Side-chain requirements for a nanobody against ClpS

This site on the bacterial ATP-dependent Clp protease adaptor protein ClpS places an acidic loop beside helices that expose aromatic, aliphatic and polar side chains. A binder must cover the nonpolar surface while supplying hydrogen bonds to the polar groups it shields from water. All complexes described here are computer models, and every outcome is predicted from them rather than measured.

Target sequence: MGIGFEVEVEKDVQTYIPAKVVVYNDDWHTFEEVIYQIMKAIKCDLETAQNLTWEIHTKGKAVVYEGDFEEALKVANILEEIDLSVEIIL

Starting nanobody: QWQLVESGGGLVQAGGSLRLSCTASGFTVSTAPVGWYRQTAGNEREWVAFILPFGNLLYADSVKGRFTISRDNAKNTVYLQMNSLKPEDTAVYYCAATRGLSTSSIHWGQGTPVTVSS

Backbone model:
Amino acid sequence: MGIGFEVEVEKDVQTYIPAKVVVYNDDWHTFEEVIYQIMKAIKCDLETAQNLTWEIHTKGKAVVYEGDFEEALKVANILEEIDLSVEIIL
Amino acid sequence: QWQLVESGGGLVQAGGSLRLSCTASGFTVSTAPVGWYRQTAGNEREWVAFILPFGNLLYADSVKGRFTISRDNAKNTVYLQMNSLKPEDTAVYYCAATRGLSTSSIHWGQGTPVTVSS
């Protein structure tokens, strides 16, 4: 036996769990350190990181990453290296 | 201690232009977000334009294409060039700079009134 059936194997679909990484403002980080950490976390350019940091400042929070949950975890971990307030939303 | 002193406000006809200046002391304008808020009677201050430490320029939607922010590091001064002014641009304009990520950390100038007559 074995599984004795002819299986057209479906394309191996990675299980994607959509997630958003949210960063909240705080009273102790500077713009510069937040900008650099966002660039490190999501591998974006300076313009994007500056825009996201401005959104965090003006709106109190911003979604800095949207994608697969496994990658969102890595992004959140990098952001938390400097003690940013981070939330993952599924 | 950070201080910001605005100048250049006044009365101007709609369609006209005005240039605001903000001279900083206690810090270097290239090391912090520096820019402008405005406040109309009965409303909270709203941001208008900012220049960020790495040179990114940010504008509120209501002023894009009409206002230009710049800085002169030698004079430690930030400018707001306001073109194509409209009556709804009438406000007290405040220079603002921030040490940190929170809006509670903003340092404010004294404000300079701008009136745009129709």

Numbering is sequential along each chain and follows no antibody scheme. Residues belong to the nanobody unless marked as the target's. Initially, CDR3 lies along the acidic loop and target H57, CDR2 and framework W47 cover the helical surface around target W54, and CDR1 meets target F31. Each candidate is built from and compared with the working design, the best so far.

1. Three CDR3 changes are made: T to R at position 98, G to F at position 100 and S to G at position 102. T98 rests on target F31, G100 grazes target H29, T30, F31 and H57, and S102 hydrogen-bonds to target D26 and D27. Predicted affinity falls sharply, and the starting design stays. No reliable pose emerges, so crowding by the larger side chains and loss of the serine hydroxyl are only possible causes.

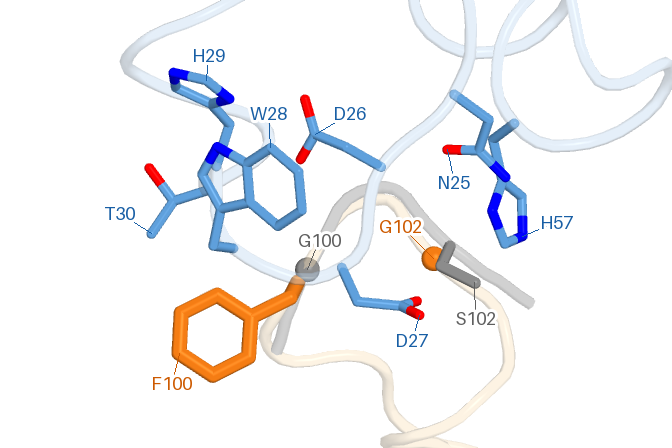
G to F at position 100 and S to G at position 102 near target D26, D27 and H29, with old side chains gray, new ones orange and target residues blue. Here and below, any dashes link polar atoms that lie close in one sampled model; the text goes by what most predictions agree on, which may be fewer bonds.

2. This candidate changes L to N at position 58, L to I at position 101 and S to T at position 102. In CDR2, L58 covers target W54. In CDR3, L101 nestles among target N25, V34 and I56, and S102 bonds to the acidic loop. The predicted effect is negative, and nothing is kept. The binder's placement is uncertain, although two adjacent beta-branched residues might strain CDR3.

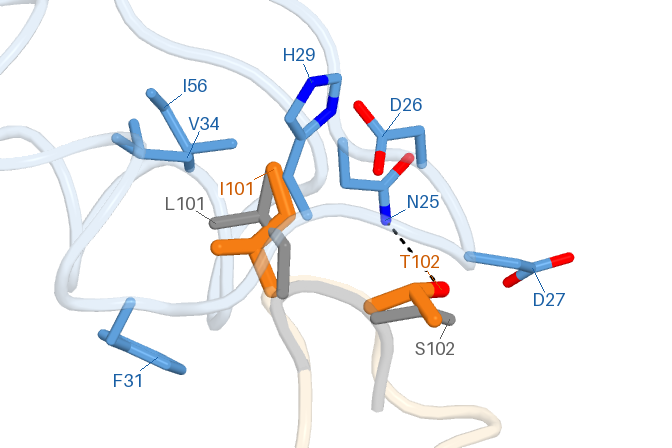
L to I at position 101 and S to T at position 102 near target D27, V34 and I56.

3. The changes are S to N at position 102 and T to H at position 103. The serine bonds to target D26 and D27, while the threonine leans on target H57. Predicted affinity falls, leaving the working design as it was. Without a dependable pose, neither change can be singled out.

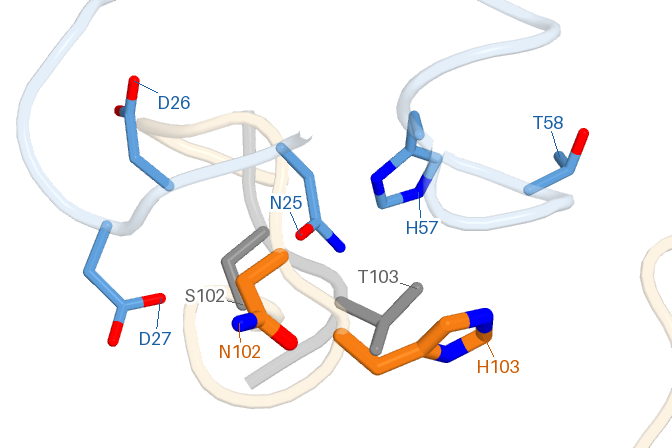
S to N at position 102 and T to H at position 103 near target D27 and H57.

4. This candidate combines F to D at position 50, G to R at position 100 and S to N at position 102. F50 in CDR2 lies against target W54, G100 skims the target, and S102 bonds to target D26 and D27. Predicted affinity rises, and this becomes the working design. D50 still touches target W54. R100 extends across target D27, W28 and T30 and bonds to the tryptophan's backbone, while N102 adds hydrogen bonds to target N25 and D26. Elsewhere, CDR2 gains bonds to target E47 and Q50, and S104 loses one to target D27. A long cationic side chain plausibly suits the acidic loop, but its contribution is not isolated.

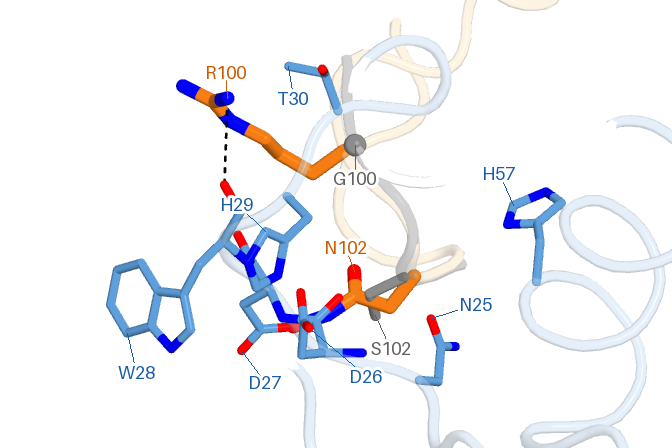
S to N at position 102 and G to R at position 100 near target D26, D27 and W28.

5. P to V at position 33 accompanies N to S at position 102. P33 in CDR1 sits on target F31, and N102 bonds to target N25, D26 and D27. The predicted effect is strongly negative, so the pair is dropped. No trustworthy pose is available to explain the loss.

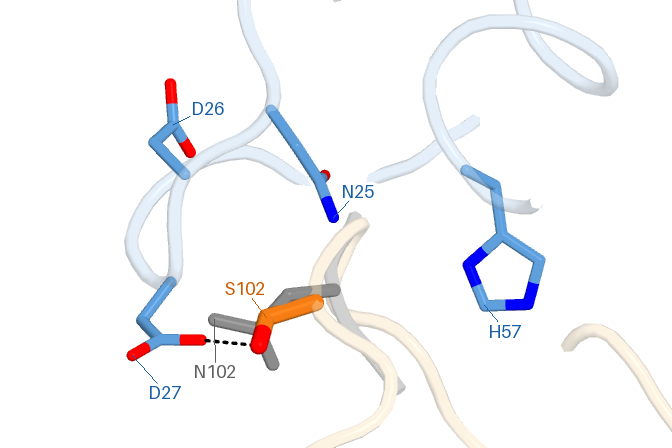
N to S at position 102 near target N25, D26 and D27.

6. R to K at position 99 accompanies N to S at position 102. R99 only brushes target H29 and T30, while N102 bonds along the acidic loop. The predicted effect is positive, and both changes carry forward. K99 makes little contact, S102 bonds to target D26 and D27, and S104 regains its bond to target D27. Serine at 102 is therefore unlikely to explain the previous loss by itself.

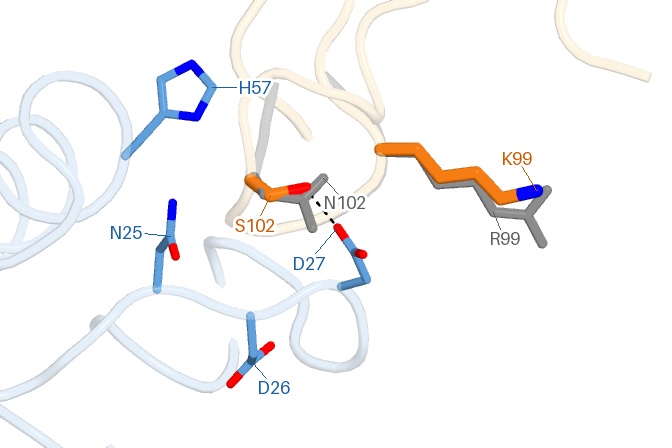
N to S at position 102 and R to K at position 99, with target D26 and D27.

7. The changes are P to V at position 33 and I to Y at position 106, where the old side chains touch target F31 and H57, respectively. Predicted affinity falls, and the working design stands. V33 retains its partner, Y106 adds a hydrogen bond to target H57, and K99 gains a backbone bond to target F31. However, T31, P53 and G55 lose contacts with target E32, I35 and Q50, respectively, which may outweigh the gains.

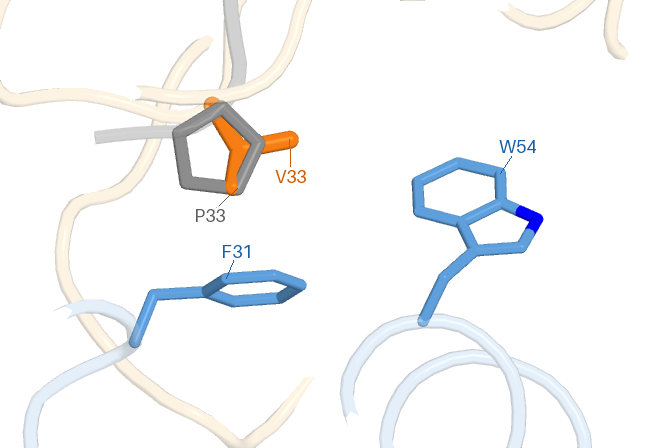
P to V at position 33 near target F31 and W54.

8. This candidate changes D to F at position 50, L to Q at position 58 and I to Y at position 106. D50 and L58 both touch target W54, and I106 meets target H57. Predicted affinity rises, and all three are adopted. F50 and Q58 lie against target W54, with Q58 also hydrogen-bonding to target N51. Y106 bonds to target H57, N56 to target E47 and the K99 backbone to target F31. A phenyl ring probably suits the tryptophan better than a carboxylate does, though the gain belongs to the set.

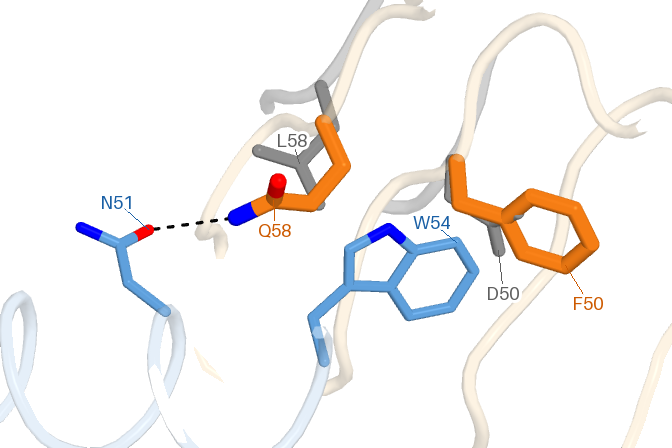
L to Q at position 58 and D to F at position 50 near target N51 and W54.

9. CDR3 receives K to R at position 99, L to G at position 101 and S to R at position 102. K99 contacts target T30 and F31, L101 fits against target N25, V34 and I56, and S102 bonds to target D26 and D27. The predicted effect is negative, and the candidate is set aside. R99 preserves the lysine's contacts, and R102 forms a salt bridge with target D27. The leucine's packing disappears, along with backbone pairing to target H29 and D26, and the new charge pair apparently cannot compensate.

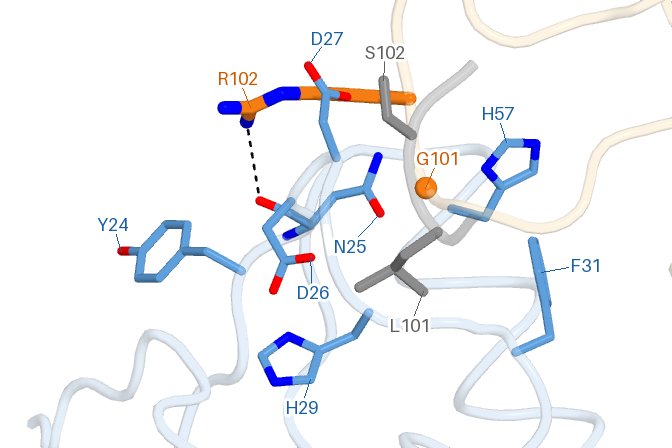
L to G at position 101 and S to R at position 102 near target N25, D27 and H29.

10. The changes are F to R at position 50, L to D at position 101 and S to R at position 102. F50 covers target W54, L101 reaches target V34 and I56, and S102 holds the acidic loop. Predicted affinity falls steeply, and none is retained. The model settles on no convincing pose, but burying charges against nonpolar surfaces is a likely cost.

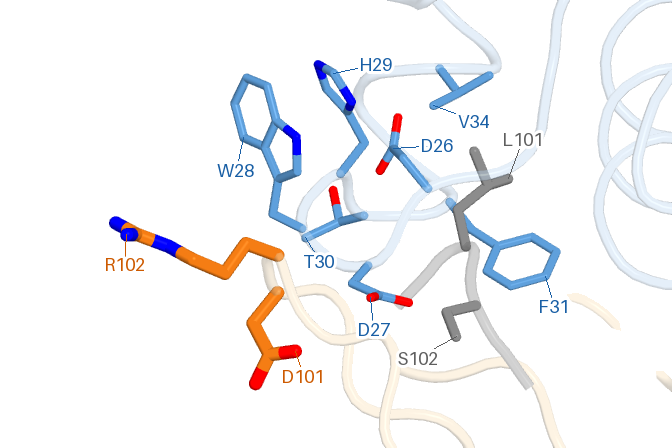
L to D at position 101 and S to R at position 102, overlaid on the working design's pose near target D27, H29 and V34.

11. This candidate makes N to H at position 56, Q to S at position 58 and S to T at position 102. N56 bonds to target E47 and N51, Q58 contacts target N51 and W54, and S102 bonds to target D26 and D27. A large negative effect is predicted, so the working design remains. H56 keeps the asparagine's hydrogen bonds, but S58 lacks the bond to target N51, T102 lacks that to target D27, and K99 loses its backbone bond to target F31. The thinner polar network may account for the decline.

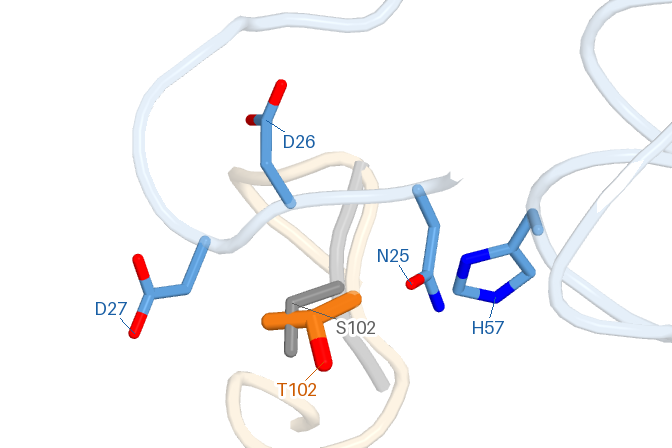
S to T at position 102 near target D26 and D27.

12. F to L at position 50 is combined with L to Y at position 52 and L to H at position 101. F50 and L52 flank target W54, L52 also meets target Q50, and L101 contacts target N25, V34 and I56. Predicted affinity falls markedly, and the changes are discarded. New contacts cannot be assigned with confidence, though polar rings may fit poorly in spaces that hold leucine.

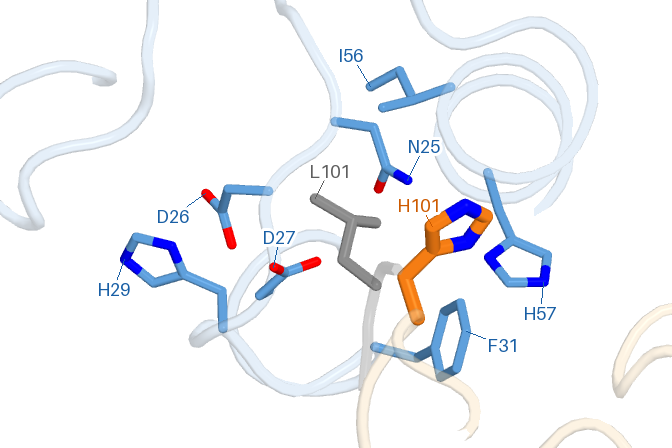
L to H at position 101 near target N25, H29 and I56.

13. The changes are F to Y at position 54, T to R at position 98 and S to R at position 102. F54 in CDR2 lies among target E32, I35, Y36, L46 and Q50, T98 grazes target F31 and H57, and S102 bonds to the acidic loop. The predicted effect is strongly negative, and nothing carries forward. Both arginines form salt bridges with target D27, while Y54 loses contact with target Y36. The added hydroxyl may disturb a largely nonpolar patch, or the arginines may crowd each other.

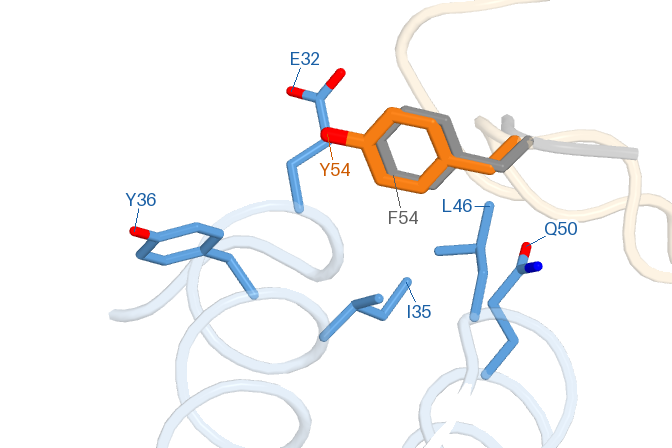
F to Y at position 54 near target I35, Y36 and L46.

14. CDR2 receives F to L at position 54 and N to A at position 56. F54 occupies the patch around target I35 and Y36, and N56 bonds to target E47, Q50 and N51. Predicted affinity falls, and both changes are dropped. L54 reaches the same residues as the ring, but A56 cannot bond to target E47 or N51, and K99 loses its bond to target F31. Lost hydrogen bonds and a smaller nonpolar surface are both plausible causes.

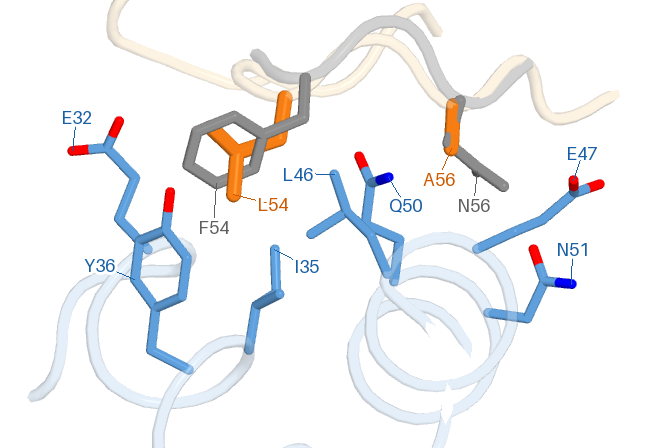
F to L at position 54 and N to A at position 56 near target I35, E47 and N51.

15. This candidate changes P to V at position 33 and P to I at position 53. P33 touches target F31, whereas P53 in CDR2 has no consistent partner. Predicted affinity rises, giving a new working design. V33 stays on target F31, L52 now joins it, and I53 meets target E32. Meanwhile F54, R100 and L101 lose packing against target E32, W28 and V34, respectively. Since V33 also appears in two unfavorable candidates, its value probably depends on context, and replacing both prolines may let the loops settle together.

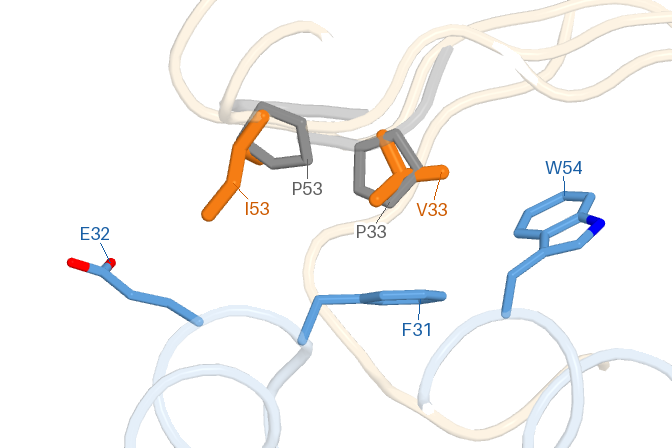
P to V at position 33 and P to I at position 53 near target F31, E32 and W54.

16. The changes are Q to Y at position 58, S to G at position 102 and Y to E at position 106. Q58 contacts target N51 and W54, S102 bonds to target D26 and D27, and Y106 rests on and bonds to target H57. The predicted effect is negative, and the working design is unchanged. Y58 adds bonds to the backbone of target Q50 and N51, but G102 has no hydroxyl for target D27 and E106 scarcely reaches target H57. These losses, with that of the N56 bond to target E47, seem to dominate.

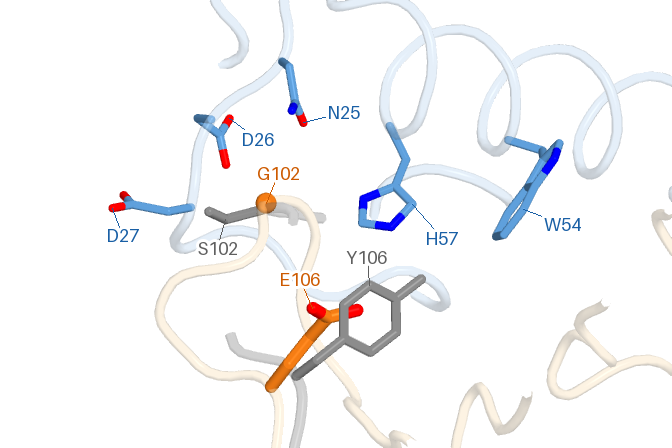
S to G at position 102 and Y to E at position 106 near target D27 and H57.

17. This candidate combines Q to F at position 58, R to N at position 100 and S to T at position 102. Q58 bonds to target N51, R100 to the backbone of target W28, and S102 to target D26 and D27. Predicted affinity falls sharply, and the changes are not kept. F58 lies on target N51 and W54 without hydrogen bonding, N100 makes only glancing contact, and T102 keeps a bond to target D27 but loses backbone pairing with target D26. Losing a hydrogen bond at each position is a likely reason.

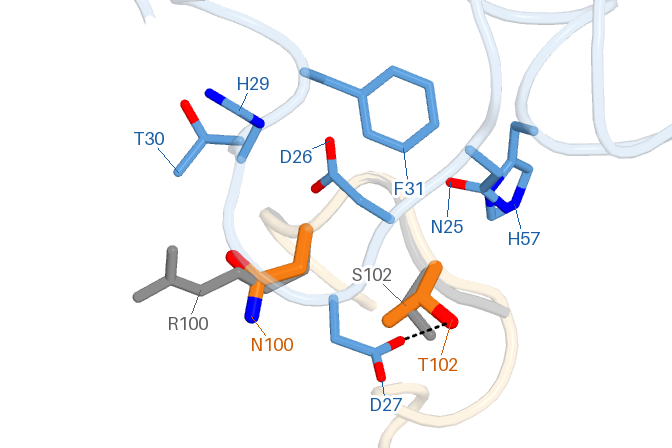
S to T at position 102 and R to N at position 100 near target D26, D27 and T30.

The best design overall is candidate 15, with predicted affinity far above that of the start and a confidently modelled interface. It differs from the starting nanobody by V33, I53, Q58, K99, R100 and Y106.

Final sequence: QWQLVESGGGLVQAGGSLRLSCTASGFTVSTAVVGWYRQTAGNEREWVAFILIFGNLQYADSVKGRFTISRDNAKNTVYLQMNSLKPEDTAVYYCAATKRLSTSSYHWGQGTPVTVSS

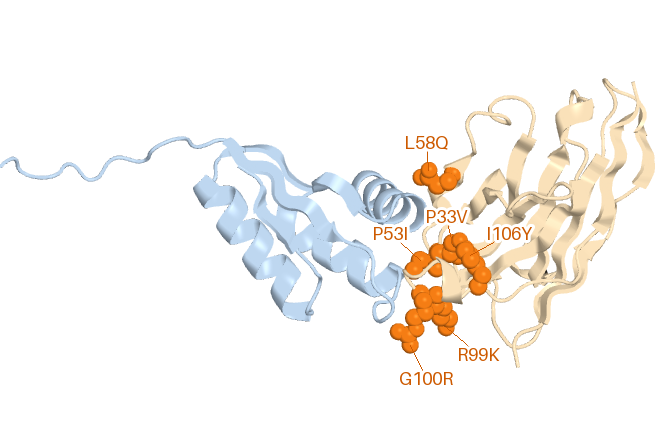
The final complex, with the target pale blue, the binder pale orange and side chains that differ from the start as orange spheres.

Along the acidic loop, the predictions favor a CDR3 whose backbone at positions 99, 101 and 102 pairs with target F31, H29 and D26. They favor arginine at 100, long enough to reach the backbone of target W28, and leucine at 101 against target N25 and I56. Position 102 suits a small hydrogen-bond donor for target D27, either serine or, in one combination, asparagine. Tyrosine at 106 offers target H57 both a ring and a hydrogen bond.

Across the helices, the predictions favor nonpolar cover with a polar edge. W47, F50 and L52 surround target W54, and F54 lies on target I35, Y36 and L46. The amides of N56 and Q58 bond to target N51, with N56 also reaching target E47. The aliphatic V33 and I53, beside target F31 and E32, are favored as a pair.

The predictions argue against replacing L101 or F54, placing glycine, threonine or arginine at 102, or placing arginine at 98, even where a salt bridge results. Because every candidate carries several changes, these preferences are inferred from combinations and may not hold for each residue alone.